# Side-chain swaps in a minibinder against a Zn-ribbon OB-fold protein

The target is a Zn-ribbon domain-containing OB-fold protein from Roseobacteraceae, possibly just one domain of it. The site takes in its N-terminal strand, a neighbouring helix, and several strands and loops farther along the chain.

Target sequence: MKRQVNLDYTLGAGWLTPWLDGLRDGKAVASTCTACDTAHFPPLRACPTCRQNTDGWRTLNGTAKVLFRTNGTDGDIAMVQFDGATNACITRADTLPEGTTRCALTTSTDDPPTPTLKAEPTP

Starting minibinder, 86 residues: GEEVEIIFTGKDAELLFQLKFSEYIPGESILIALPDEPDVEVRVKEVYAEDGEIVIEAEDEKGRRYTLRIRIKKNGEVVVRLEIED

Folding the sequences together gives this model.
């Protein structure tokens, strides 16, 4: 059996404002759960461990491990985990060279902003 | 089985996708929340990437299999295809 769910509406920033402002500045602003000592990027309203509301914001270093990456004819995609975050971020990888294993958040110029990745500079 | 295709469109498509999929924890359990249905917690068995998709294979506590295929298009549209076997 097949069915389709379409999601198309305009988000108000509200609670997400710190995250969106961070994306515009190339900063990995994560939601936090003090009780579990965890940080989440992308942000979570509810802590996945204890299910209580997250209670703050923390700026992570902005570096991440590339867990999976693939090229596609209609777009490249990656799953990355930001250092200091317990969850994963699935986002476009068009800006990541093939074979990249570490990346960093860079300034988003999109409207609205989205996580934008670049290869982590080598020393 | 059942196939559900979740399509995020419009100006905020990628943001909405990020919010809906920020609850996933790699290598652990994920919660599948569909409109008008009870939430289902599933355990991730395998994650891989191929052909422009991130693929997550999982099972619920009864051994029912769930496959999520995630594609982000250059035009900003995000497609999540959920296949439920059994």
């Amino acid at each position: 059996m097949k069915r389709q769910v379409n999601l198309d509406y305009t988000l108000g920033a509200g609670w997400l404002t710190p995250w969106l402002d961070g994306l515009r500045d190339g900063k990995a602003v994560a939601s936090t759960c003090t009780a579990c000592d965890t940080a989440h990027f992308p942000p979570l309203r509810a802590c996945p461990t204890c299910r209580q509301n997250t209670d703050g914001w923390r700026t992570l270093n902005g570096t991440a491990k590339v867990l999976f990456r693939t090229n596609g004819t209609d777009g490249d995609i990656a799953m990355v985990q930001f250092d200091g975050a317990t969850n994963a971020c699935i986002t476009r990888a068009d800006t990541l060279p093939e074979g990249t294993t570490r990346c960093a958040l860079t300034t988003s110029t999109d409207d609205p902003p989205t996580p934008t990745l670049k290869a982590e500079p080598t020393p | 089985g059942e196939e559900v295709e979740i399509i995020f469109t419009g100006k905020d498509a990628e943001l909405l996708f990020q919010l809906k999929f920020s609850e996933y924890i790699p290598g652990e359990s994920i919660l599948i929340a569909l409109p008008d249905e009870p939430d289902v917690e599933v355990r991730v068995k395998e994650v891989y990437a191929e052909d422009g998709e991130i693929v997550i294979e999982a099972e619920d506590e009864k051994g029912r299999r769930y496959t999520l295929r995630i594609r982000i298009k250059k035009n900003g549209e995000v497609v999540v295809r959920l296949e439920i076997e059994d």

The binder's first strand pairs with target M1 to L7. Its helix lies against target L11, W19 and I90, while its later strands cover target F68, I77 and M79. All structures and outcomes here come from computational prediction of the interface, not from measurement. Each mutant is built on, and compared with, the best design so far, called the parent sequence. Swaps always refer to binder residues.

## 1. E23N

Binder E23 sits in the loop after the helix, resting against target L44. On this prediction, E23N would make binding stronger, and it enters the parent sequence.

The asparagine only grazes L44, while neighbouring binder Y24 gains contact with target A88. Removing a carboxylate from beside a leucine may let the loop settle more comfortably.

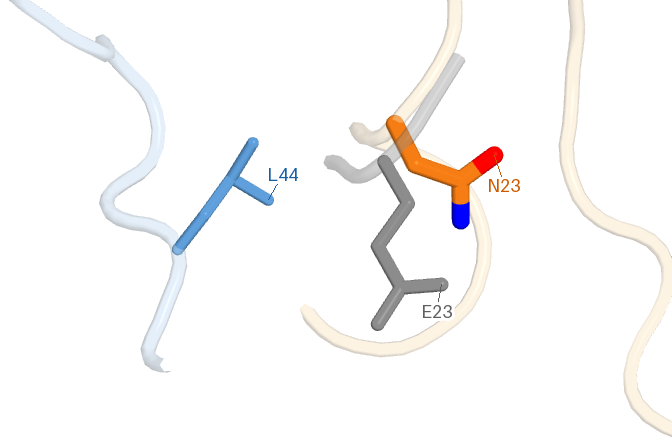
E23N beside target L44, with the old side chain gray, the new one orange and the target's residues blue. Throughout, dashed lines are the polar contacts of just the one model drawn; a bond that most other predictions lack is treated as absent in the text.

## 2. E14L + Y48R

In the binder helix, E14 hydrogen-bonds to target T91, forms a salt bridge with R92 and touches T114. Binder Y48, in the third strand, skims target F68. E14L + Y48R is predicted to leave the binder holding the target more tightly, so both swaps are carried forward.

The leucine keeps only the T114 contact, and the arginine stays marginal. Binder L19 now reaches target W19 and P43. A nonpolar side chain may seat the helix better, though neither swap is tested alone.

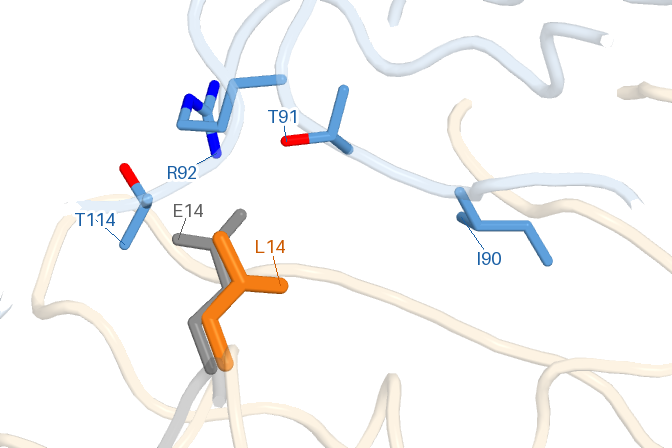
E14L among target I90, T91, R92 and T114.

## 3. F17Y + N23I

Binder F17, in the helix, lies against target I90, and binder N23 brushes target P48 and N87. This mutant is expected to show far weaker binding than the parent sequence and is dropped.

The tyrosine still meets I90, and the isoleucine hardly engages, but the helix loses contacts with target W19, T114 and P115. A hydroxyl in nonpolar surroundings could be costly, as could a branched residue in the loop.

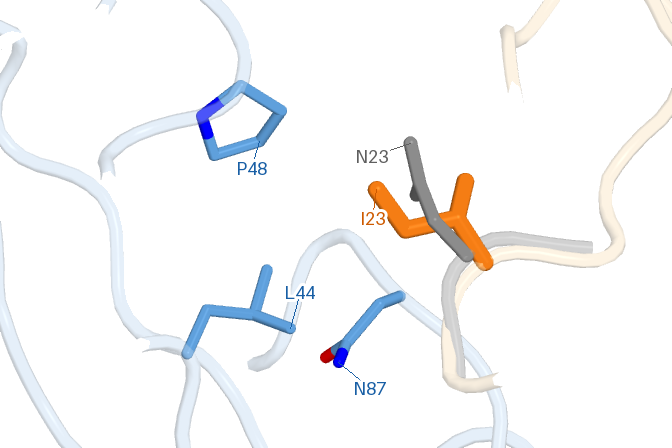
N23I with target L44, P48 and N87.

## 4. L15M + K74R

Binder L15 projects from the helix among target L11, W19, P112 and T114. Binder K74, in a loop, touches target D74 and bonds to it through the backbone. In the model, L15M + K74R would weaken binding, so the parent sequence stands.

Methionine reaches target L20 but leaves T114, and arginine adds a hydrogen bond to the backbone of target T73. Binder V47 and I54 both lose target M79, which may outweigh these gains.

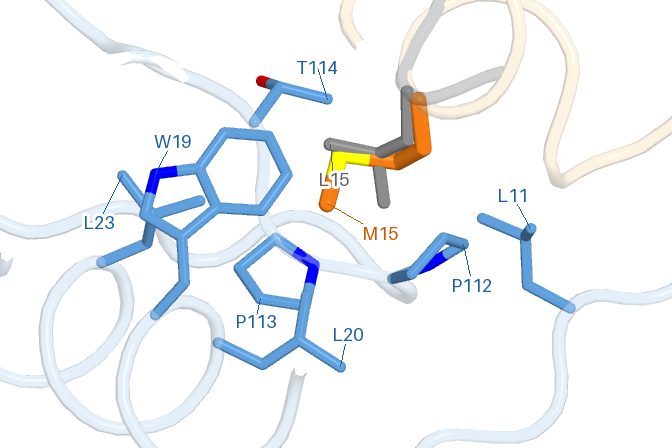
L15M amid target residues including L11, W19, L20, P112 and T114.

## 5. E2Q + Q18W

Binder E2, in the first strand, forms a salt bridge with target R3. Binder Q18, in the helix, touches target P42 and P115 and hydrogen-bonds to the I90 backbone. The pair is expected to leave the binder less tightly bound and is not kept.

The salt bridge disappears. Tryptophan retains the hydrogen bond and adds target W19 and C89, but binder L19 loses W19 and P43. The large ring may crowd its neighbour, although the missing charge could matter too.

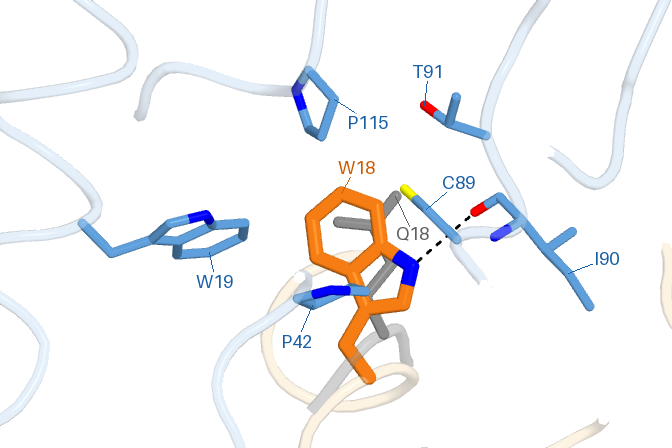
Q18W with target W19, P42, C89, I90, T91 and P115.

## 6. E2D + F8P

Along the binder's first strand, E2 pairs with target R3 and F8 leans on target L7. This mutant is predicted to bind far more weakly than the parent sequence and is discarded.

Aspartate touches target M1 and makes no salt bridge. Proline still meets L7, but it lacks a backbone NH and suits strands poorly, so distortion is a plausible contributor.

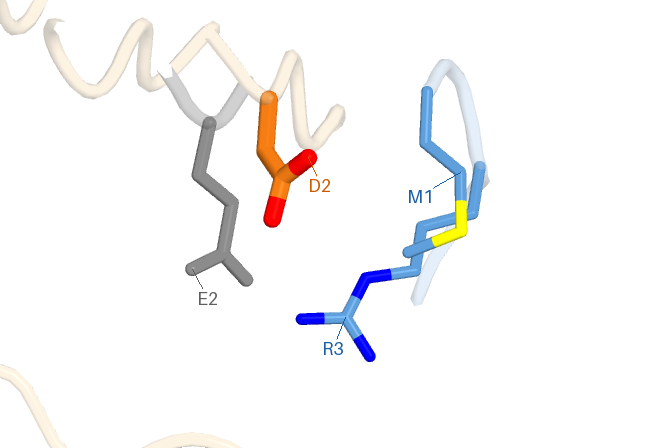
E2D beside target M1 and R3.

## 7. V4I

Binder V4, also in the first strand, contacts target R3. On this prediction, V4I would make binding essentially no different, and valine stays.

Isoleucine only skims target R3 and V5. Both side chains are branched and favor strands, and the extra carbon apparently finds little to fill.

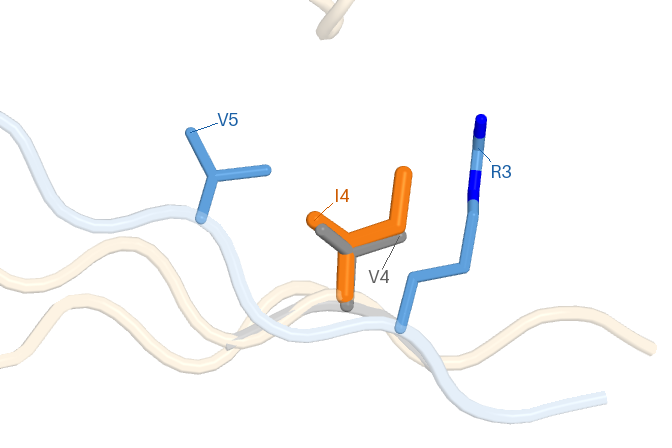
V4I near target R3 and V5.

## 8. E41D

Binder E41, in the third strand, forms a salt bridge with target R51. As computed, E41D leaves the binder bound about as tightly, and the parent sequence is unchanged.

The shorter aspartate has no lasting contact with the target, which suggests that this bridge contributes little. Water often competes well for such charges.

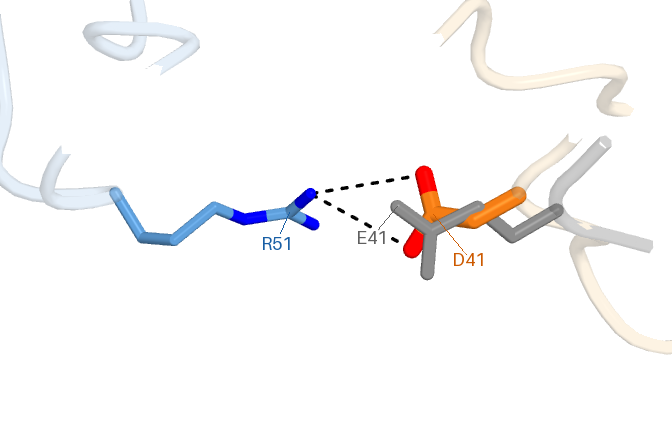
E41D and target R51.

## 9. L15I + A49W

Binder L15 nestles among target L11, W19, P112 and T114, while binder A49, in the third strand, lies against target F68, R69 and T70. This mutant is expected to show much weaker binding than the parent sequence and is set aside.

Both new side chains keep the same partners, but binder D51 loses its backbone hydrogen bond to T70. Tryptophan's bulk may displace that loop, or isoleucine may suit the helix less well.

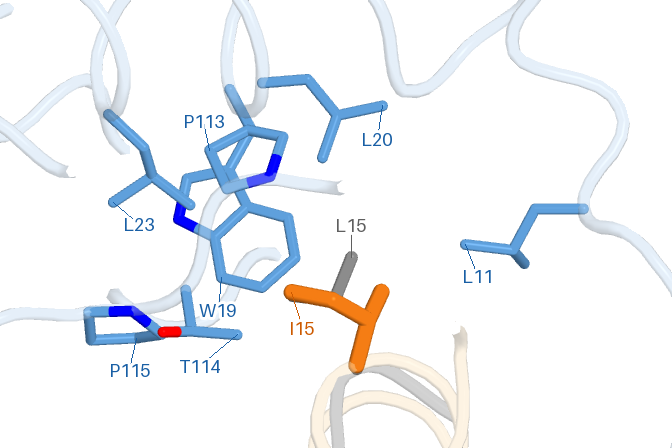
L15I amid target residues including L11, W19, L20 and T114.

## 10. E5N + Y24I

Binder E5 pairs its strand backbone with target R3 and V5 and hydrogen-bonds to Q4. Binder Y24, in the loop after the helix, rests on target M79 and I90. As modelled, E5N + Y24I would strengthen binding, and both swaps join the parent sequence.

Asparagine preserves the strand pairing and still touches Q4. Isoleucine contacts target A88 as well as M79 and I90, while binder Q18 and S22 gain hydrogen bonds to target T91 and N87, respectively. A compact hydrophobe may draw this region closer, but the credit cannot be divided between the swaps.

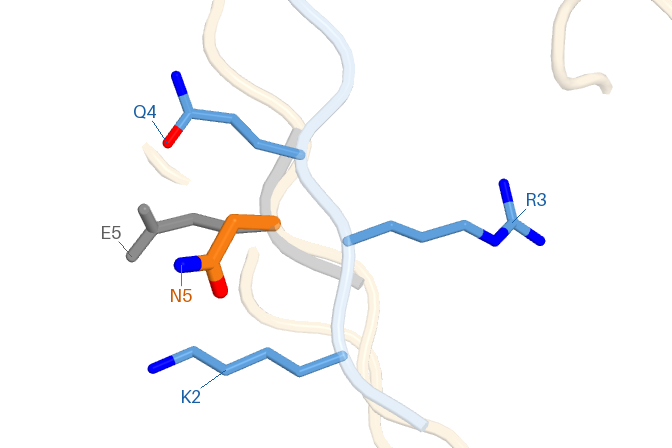
E5N alongside target K2, R3 and Q4.

## 11. E41Q + G52N

Binder E41 pairs with target R51, and binder G52, in a loop, makes backbone hydrogen bonds to target T70 and N71. The prediction is that these swaps loosen the binder's hold, so neither is kept.

Glutamine scarcely reaches R51. Asparagine loses both of glycine's bonds, and binder D51 loses its bond to T70. Since E41D gave up the salt bridge harmlessly, the loop is the likelier cause: it may need glycine's backbone freedom.

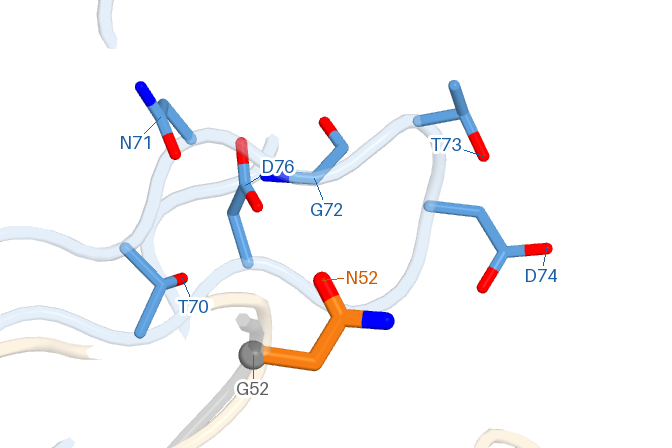
G52N beside target T70, N71, G72, T73, D74 and D76.

## 12. L34K + E37K

In another binder loop, L34 grazes target R3 and E37 forms a salt bridge with it. This mutant is predicted to bind more weakly than the parent sequence and is dropped.

Neither lysine holds a steady contact with the target. Repulsion from the arginine is a reasonable explanation, though losing the leucine might also unsettle the loop.

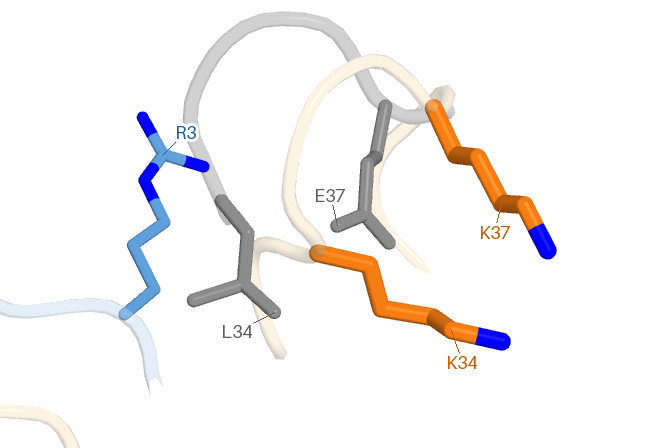
L34K and E37K with target R3.

## 13. F8L

Binder F8 lies against target L7 at the end of the paired strand. On this prediction, F8L would make binding far weaker, so phenylalanine remains.

Leucine makes only glancing contact with L7, and farther away binder I25 loses target N87 and A88. This lone swap shows that the position matters, perhaps because a broad ring both covers L7 and braces the binder.

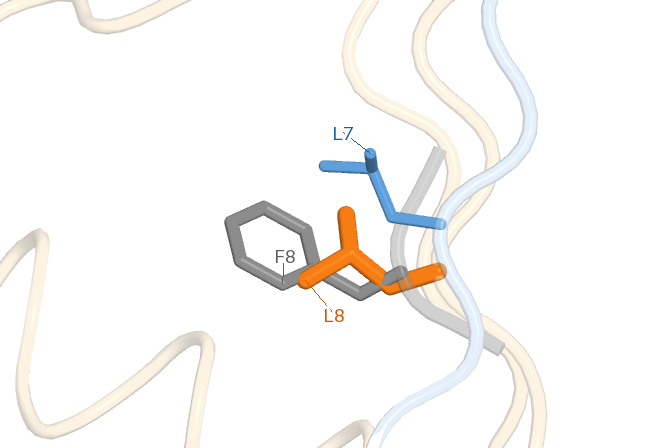
F8L next to target L7.

## 14. F8Y + R71K

Binder F8 contacts target L7, and binder R71, in the fifth strand, brushes target T73 and D74. As modelled, F8Y + R71K leaves the binder holding on about as tightly, and neither swap is adopted.

Tyrosine maintains the L7 contact, and lysine stays peripheral. Set beside the leucine and proline mutants, this suggests that binder position 8 needs an aromatic ring.

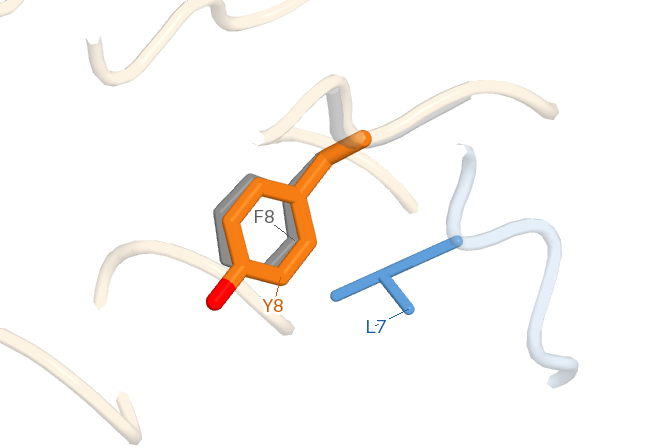
F8Y next to target L7.

## 15. L16F + E37Y

Binder L16, in the helix, touches target Y9 and L11, and binder E37 pairs with target R3. This mutant is expected to bind on par with the parent sequence, which is retained.

Phenylalanine adds target L7, and tyrosine lies against R3 in place of the salt bridge. That bridge may be replaceable, or a gain at one position may offset a loss at the other.

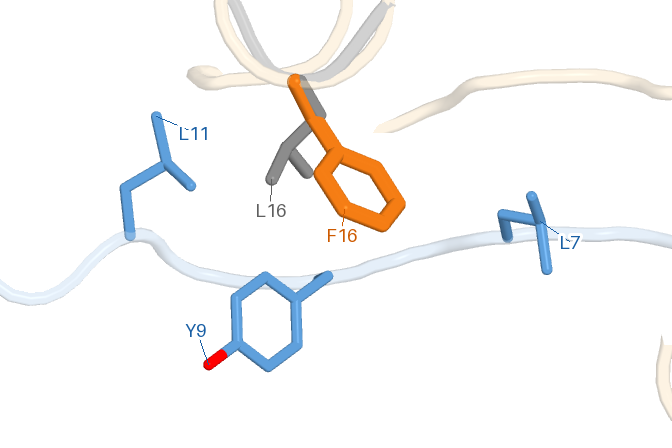
L16F among target L7, Y9 and L11.

## 16. T9Y + I72K

Binder T9, just past the first strand, shares a backbone hydrogen bond with target L7. Binder I72, in the fifth strand, sits among target I77, I90, T91 and R92, with a backbone bond to R92. As computed, T9Y + I72K would weaken binding greatly, and the mutant is discarded.

Tyrosine keeps the L7 bond and adds target N6 and D8. Lysine loses I90, T91 and the bond to R92. Placing a charge in this largely nonpolar patch seems the likelier problem, though it is not isolated.

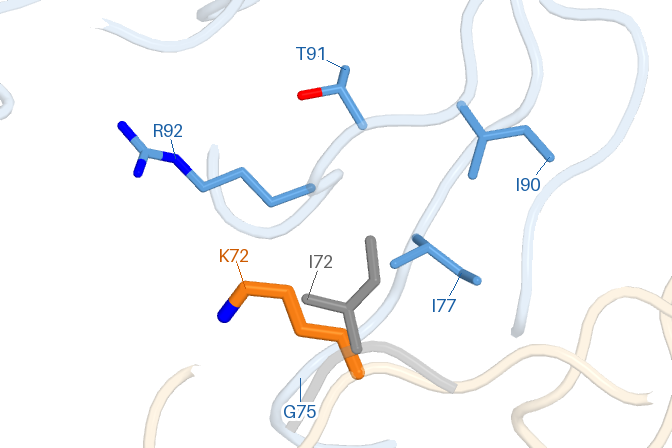
I72K with target G75, I77, I90, T91 and R92.

## The final design

The best design is mutant 10, which carries E5N + E14L + E23N + Y24I + Y48R. It is predicted to bind far better than the starting design, and its interface is modelled with confidence.

Final sequence: GEEVNIIFTGKDALLLFQLKFSNIIPGESILIALPDEPDVEVRVKEVRAEDGEIVIEAEDEKGRRYTLRIRIKKNGEVVVRLEIED

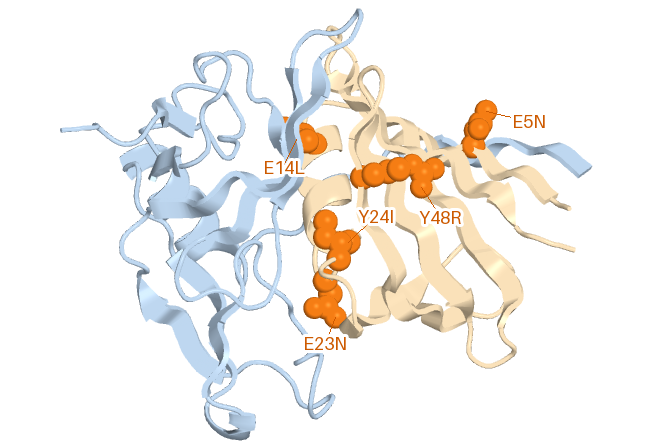
The final complex, with the target pale blue, the binder pale orange and the side chains that differ from the start as orange spheres.

## What this target wants

The predictions favor a binder strand paired along target M1 to L7, with an aromatic ring at binder position 8. In the binder helix they favor leucines at 14, 15 and 19 around target W19 and T114, with F17 and Q18 meeting target I90. The following binder loop does best with asparagine at 23 and a compact hydrophobe at 24. Farther along, the preferred binder has a small residue at 49, glycine at 52 for backbone bonding to target T70 and N71, and a hydrophobe at 72. Of these preferences, only those at 8 and 23 rest on single swaps.

The salt bridge to target R51 looks dispensable, whereas binder E2, facing target R3, is safer kept. The models argue against lysines near target R3, leucine or proline at binder position 8, tryptophan at 18 or 49, and a charge against target I77 and I90.